Target, uroporphyrinogen-III C-methyltransferase: MSVRVRRVYEPPEPDDGVRVLVDRLWPRGLSKDAAQVDEWPKALTPSTELRRRYHAGEGSYEEFGRRYEEELAAPEAVELLDRVRELAGKGTVTLLTAAKDPEESHAAVLARLLRT

Starting binder, a nanobody (VHH): EVQLVESGGGVVQPGRSLRLSCAASGFTLDNYFMHWVRQAPGKGLEWIGNIIDERLIDYNPSLKSLVTISRDDSTNTLYLQMNSLRAEDTAIYYCARPSGFIIRNLNSISGLEYWGKGTLVTVSS

The two are predicted to dock like this:
Amino acid sequence: MSVRVRRVYEPPEPDDGVRVLVDRLWPRGLSKDAAQVDEWPKALTPSTELRRRYHAGEGSYEEFGRRYEEELAAPEAVELLDRVRELAGKGTVTLLTAAKDPEESHAAVLARLLRT
Amino acid sequence: EVQLVESGGGVVQPGRSLRLSCAASGFTLDNYFMHWVRQAPGKGLEWIGNIIDERLIDYNPSLKSLVTISRDDSTNTLYLQMNSLRAEDTAIYYCARPSGFIIRNLNSISGLEYWGKGTLVTVSS
């Protein structure tokens, strides 16, 4: 099982395996052909409220991650997590985000949840 | 229980316009690529287009001058606007949803798991 996190604007690589977009909105300026996104489970993304509060400086990244994990306990999100875990059991899954620092993003929180 | 119910079909004269609706229940429309597909008498299924949000709408190139796909998230309803209808547009029109969030090869009918019963559009003088 391998779960990776990359910026969606970086060129696709063969080793990416299944490419999963975890942002709510499609990345600006990137065509479907260029992005080579395989799956887009929008229900796995943080709520607009949670994103806005974090970007406004409310709380730490750790608190953001905890609240995001609470959101991911919702039934539809749990089902989608199980889907992505199943994919990761068969090969590499790469989580994609437009965030400038993927390692300090919701995608990194999600990657940690998928590895357990 | 995912359900899709198309409506708005009927008999129309050539050159007229028609808007079809697809009422969705059992899921949030906003989270999925939703598709329109049609089947003319005696022919196979023809993909019309898909939508997931206003930034990402794709059409069958042969039909894109005739159709517009939209949705209303407040009513969980998908729409197909068809203009300048011709006899060859006579078909059963279906809305459909994929089983998951796969977006590879979206411009085909492969992987469409949930279908409505369809609504018949007949273009006749």

The site on the target combines loop residues R24, W26 and V37 through W40 with helix residues K32, K42, A43, E76, L80 and R83. All three of the binder's CDR loops reach it. Residues are numbered sequentially along each chain, not by an antibody scheme. Every structure and binding outcome here is a computational prediction, and none comes from an experiment.

What does I103K, in the binder's CDR3, do to the starting design?

Prediction: The variant underperforms in silico. Binder I103 rests against target W26, V37 and D38, and its backbone hydrogen-bonds to that of D38. With lysine, no reliable binding arrangement emerges. A charged tip probably suits this partly nonpolar patch poorly, despite the acid nearby.

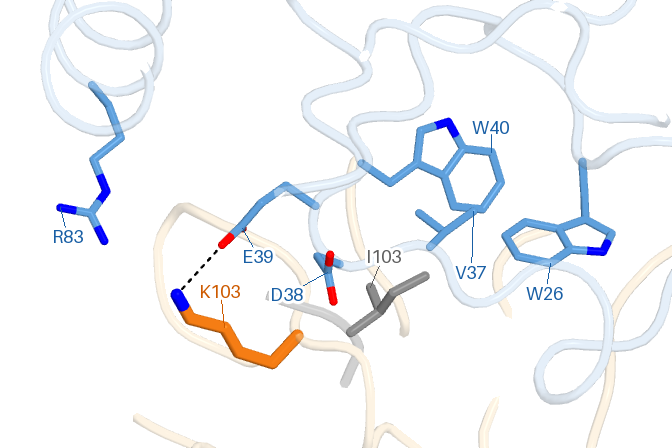
I103K beside target W26, V37 and D38, with the old side chain in gray, the new one in orange and target residues in blue. Throughout, dashed lines are the polar contacts of just the one model drawn; the discussion ignores those that don't recur across predictions.

How does D53W, in CDR2, fare?

Prediction: It comes out behind the starting design. Binder D53 only grazes target W40 and K42, and the tryptophan variant cannot be placed on the target with confidence. There may be too little room for so large a ring.

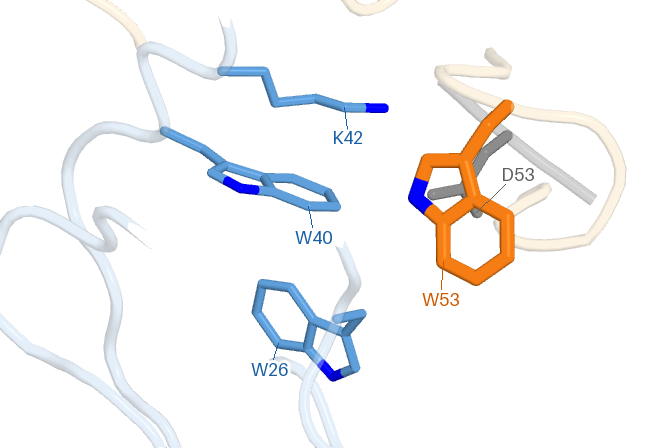
D53W laid onto the earlier design's pose, near target W26, W40 and K42.

What about F101R in CDR3?

Prediction: This mutation is computed to be unfavorable. Binder F101 pairs its backbone with that of target W40 and lies against W40, P41 and L80. Arginine leaves the binding mode uncertain, perhaps because a long, positive side chain is hard to accommodate among these nonpolar groups.

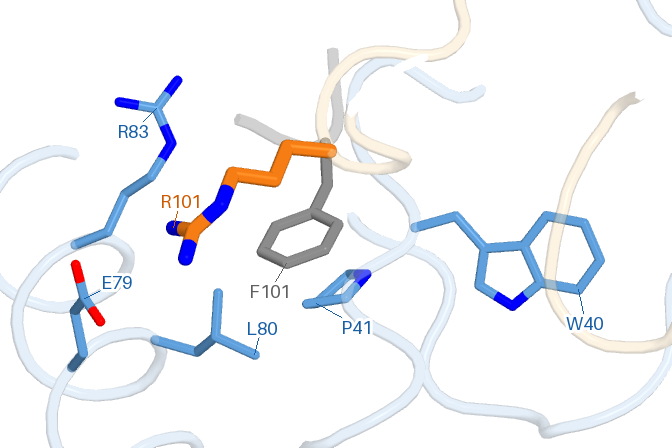
F101R with target W40, P41, L80 and R83.

And Y32R, in CDR1?

Prediction: The variant falls behind the starting design, which remains the best design so far. Binder Y32 just brushes target E76. Arginine could in principle pair with that acid, but no dependable complex is modelled, and the faint original contact does not explain why.

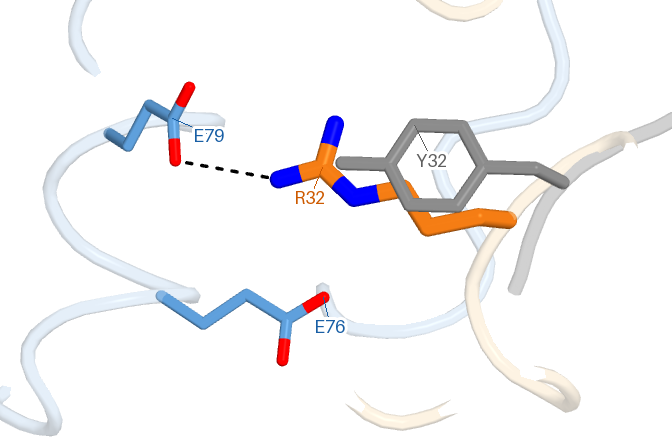
Y32R near target E76 and E79.

What happens with I102T in CDR3?

Prediction: It outperforms the starting design in silico by a wide margin and is carried forward. Binder I102 simply leans on target E39, whereas threonine hydrogen-bonds to it through both side chain and backbone. Binder I52 also gains a backbone hydrogen bond with target K42. A small hydroxyl-bearing residue is likely a better neighbor for the carboxylate than a hydrocarbon is.

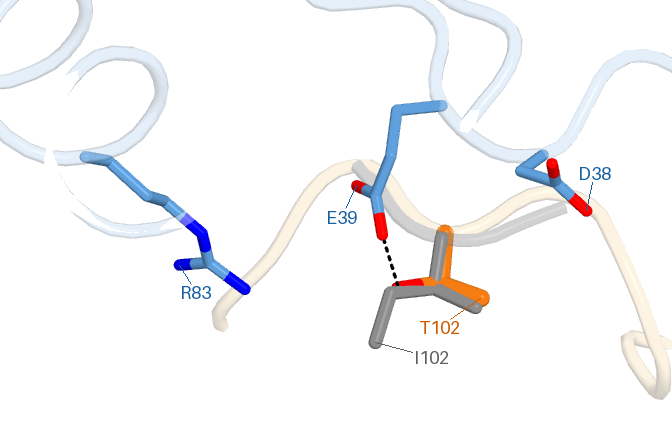
I102T with target D38, E39 and R83.

With T102 in the binder, what does I103Y do next door?

Prediction: It comes out far behind the best design so far. Isoleucine's packing against target W26, V37 and D38 and its backbone pairing with D38 give way to glancing contact with D38 and E39. Binder F101 loses its backbone bond to target W40, and binder T102 a hydrogen bond to target E39. Although some new packing appears elsewhere, the bulky ring seems to pry CDR3 from its position.

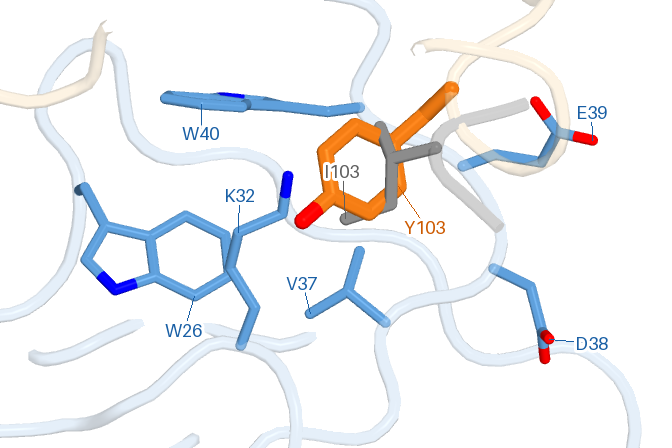
I103Y among target W26, V37, D38 and E39.

How does the CDR3 mutation F101M compare?

Prediction: Methionine underperforms phenylalanine in silico. It keeps the backbone bond to target W40 and the contacts with W40 and P41, but no longer reaches L80 or R83, both of which the ring touches in the best design so far. Elsewhere, binder T28 gains a backbone hydrogen bond with target E76, while binder L56 parts from target K32. Methionine may give up packing without offering a polar interaction of its own in return.

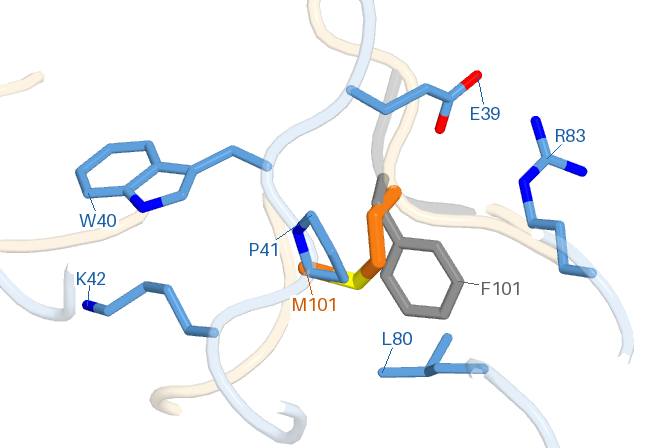
F101M with target W40, P41, L80 and R83.

What is the effect of N31Q in CDR1?

Prediction: The effect is computed to be unfavorable. Binder N31 hydrogen-bonds to target R24 and sits against A43, while glutamine retains only a light touch on A43. Binder D30 also loses its salt bridges to target R24 and K42, and binder I52 its backbone bond with K42. Since the amide group is unchanged, the extra length is the likely cause.

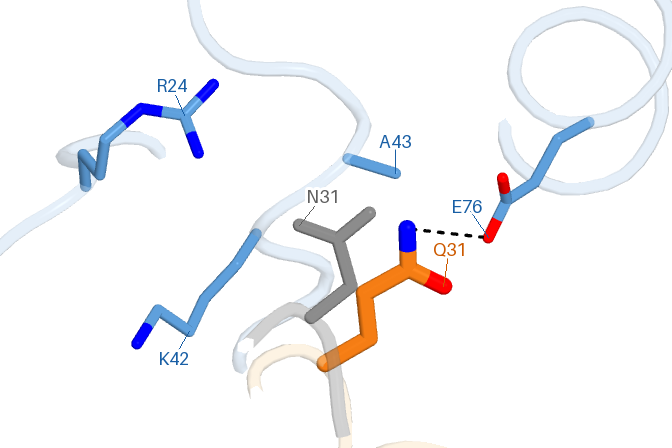
N31Q near target R24, K42 and A43.

And N31E at the same position?

Prediction: This variant also trails the best design so far. In place of asparagine's contacts with target R24 and A43, glutamate brings a negative charge close to target E76. Binder D30 loses its salt bridge to target K42, and binder I52 its backbone bond there. Repulsion may add to the length problem suggested by glutamine.

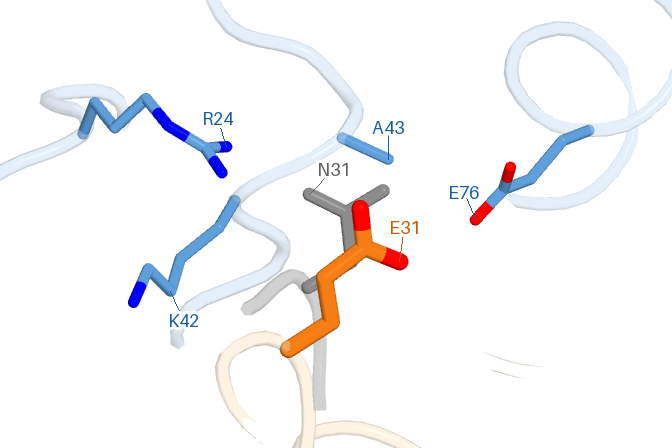
N31E near target R24, A43 and E76.

What does F101N do in CDR3?

Prediction: It comes out ahead and joins I102T in the best design so far. Asparagine gives up the ring's contacts with target P41, L80 and R83, but stays against W40, keeps the backbone pairing and adds a side-chain hydrogen bond to the W40 backbone. Binder Y32 settles against target E76, while binder residues 102 to 104 shed some contacts, including that of I103 with target W26. Given the arginine and methionine results, the benefit plausibly comes from a short polar group that can engage the target's main chain.

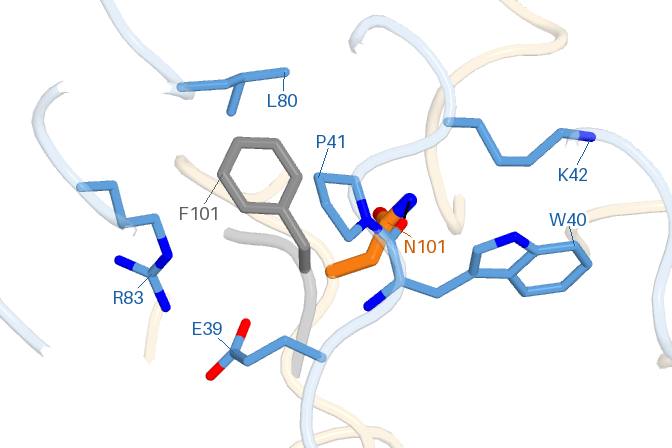
F101N with target W40, P41, L80 and R83.

How does this design respond to I52R in CDR2?

Prediction: The mutation is computed to be strongly unfavorable. Binder I52 nestles against target W40 and K42, and with arginine there is no trustworthy placement of the nanobody. Replacing a compact nonpolar group with a long positive one beside a lysine probably harms both shape and charge matching.

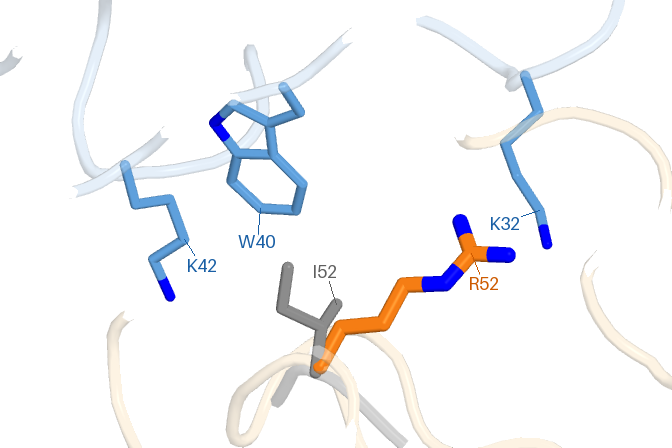
I52R with target K32, W40 and K42.

What comes of G100P in CDR3?

Prediction: Proline underperforms glycine in silico. Binder G100 hardly meets target R83, and proline makes fuller contact with it. However, binder T102 loses its hydrogen bonds to target E39 and R83, along with its packing against E39. The loop may need glycine's flexibility or small size to position the threonine.

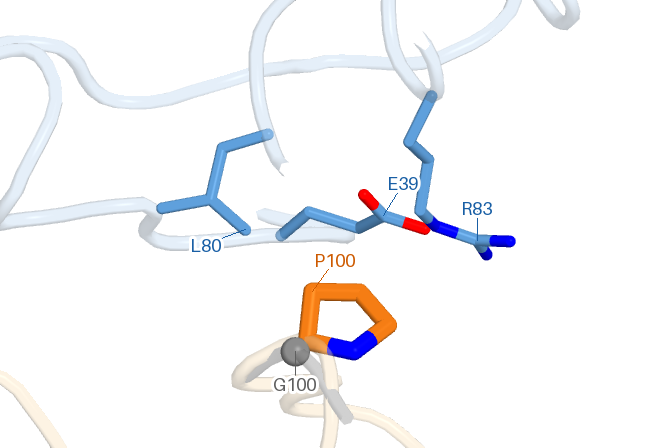
G100P near target E39, L80 and R83.

Where does Y32E, in CDR1, stand?

Prediction: It lands far behind the best design so far. In that design, binder Y32 both lies against target E76 and hydrogen-bonds to it. Glutamate removes the ring and would set one acid against another, which could explain why no convincing complex is modelled.

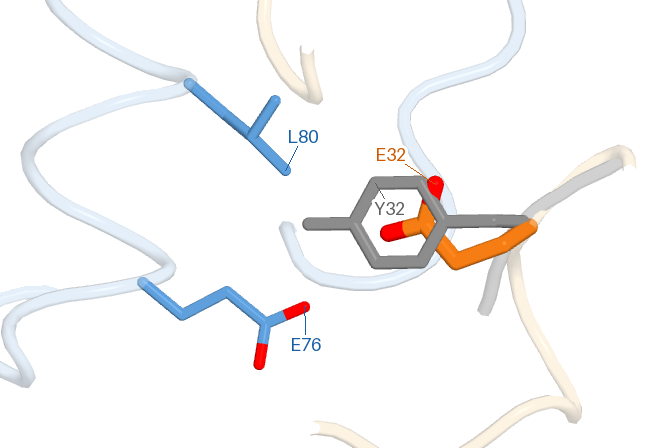
Y32E laid onto the earlier design's pose, near target E76 and L80.

What about D30Y in the same loop?

Prediction: The variant comes out about level with the best design so far and is not carried forward. Binder D30 forms salt bridges with target R24 and K42. Tyrosine instead lies along R24 and hydrogen-bonds to its backbone, while the backbone bond with K42 persists. Binder N31 loses its hydrogen bond to target R24, and packing shifts around target W26 and W40. The gains and losses appear to cancel.

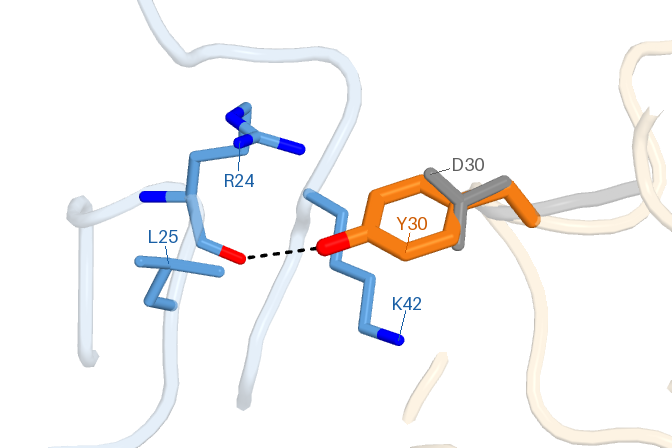
D30Y with target R24, L25 and K42.

How does I103L fare in CDR3?

Prediction: Leucine outperforms isoleucine in silico and is kept. In the best design so far, binder I103 touches target V37 and D38. Leucine holds these contacts and the backbone pairing with D38, and also reaches target W26, K32 and E39. In CDR2, binder D53 gains contact with target W40 as binder I52 and L56 lose some packing. Branching farther from the backbone seems to fill the space better, without lysine's charge or tyrosine's bulk.

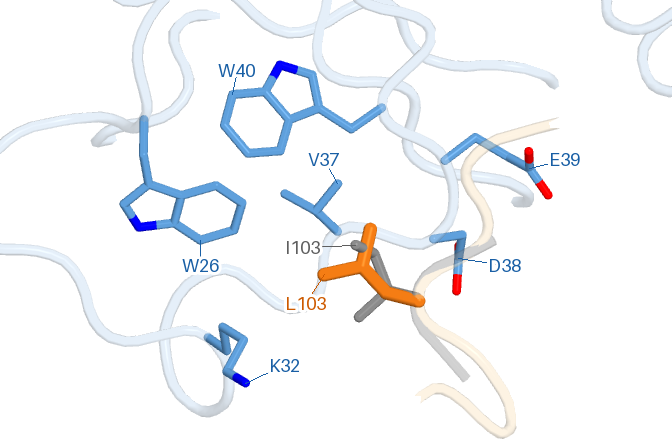
I103L among target W26, K32, V37, D38 and E39.

What does D58E do in CDR2?

Prediction: It comes out behind the best design so far. Either acid forms a salt bridge with target K32. Binder D30 gains a salt bridge to target K42, and binder L56 gains contact with target W40 while binder D53 loses it. These changes do not clearly account for the result.

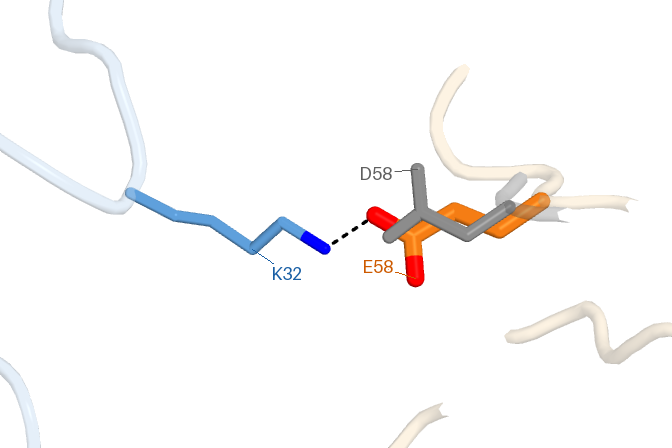
D58E beside target K32.

The best design overall carries F101N, I102T and I103L, and it comes out far ahead of the start in the prediction, with a confidently modelled interface.

Final binder: EVQLVESGGGVVQPGRSLRLSCAASGFTLDNYFMHWVRQAPGKGLEWIGNIIDERLIDYNPSLKSLVTISRDDSTNTLYLQMNSLRAEDTAIYYCARPSGNTLRNLNSISGLEYWGKGTLVTVSS

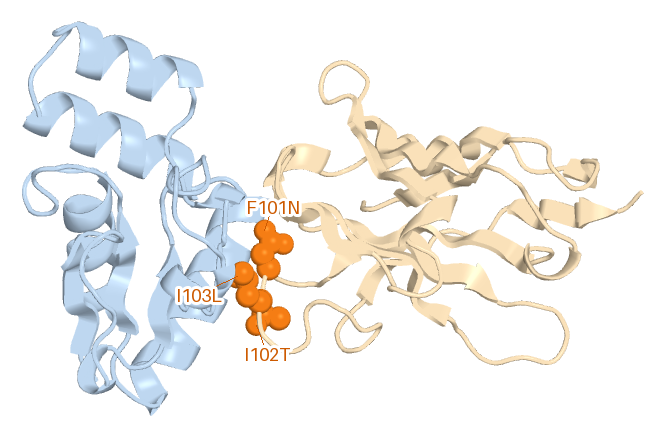
The whole final complex, with the target in pale blue, the binder in pale orange and the side chains changed by F101N, I102T and I103L as orange spheres.

What does this target want from a binder?

The predictions favor a CDR3 that runs along target D38 to W40, pairing backbone to backbone through binder positions 101 and 103. Among the side chains tried, they prefer a short amide at 101 to bond with the target's W40 backbone, threonine at 102 to bond with target E39, and leucine at 103 to fill the patch by target W26 and V37. Glycine is preferred to proline at binder position 100, and binder R104 adds a salt bridge to target D38.

In the other loops, the predictions favor keeping binder N31 and Y32, which between them hydrogen-bond to target R24 and E76, the nonpolar binder I52 against target W40, and the shorter acid at binder position 58 opposite target K32. Binder position 30 accepts either aspartate or tyrosine. The changes to avoid in the binder, as computed, are long positive side chains at 52, 101 and 103, either charge at 32, large aromatic rings at 53 and 103, methionine at 101, and longer side chains at 31 and 58.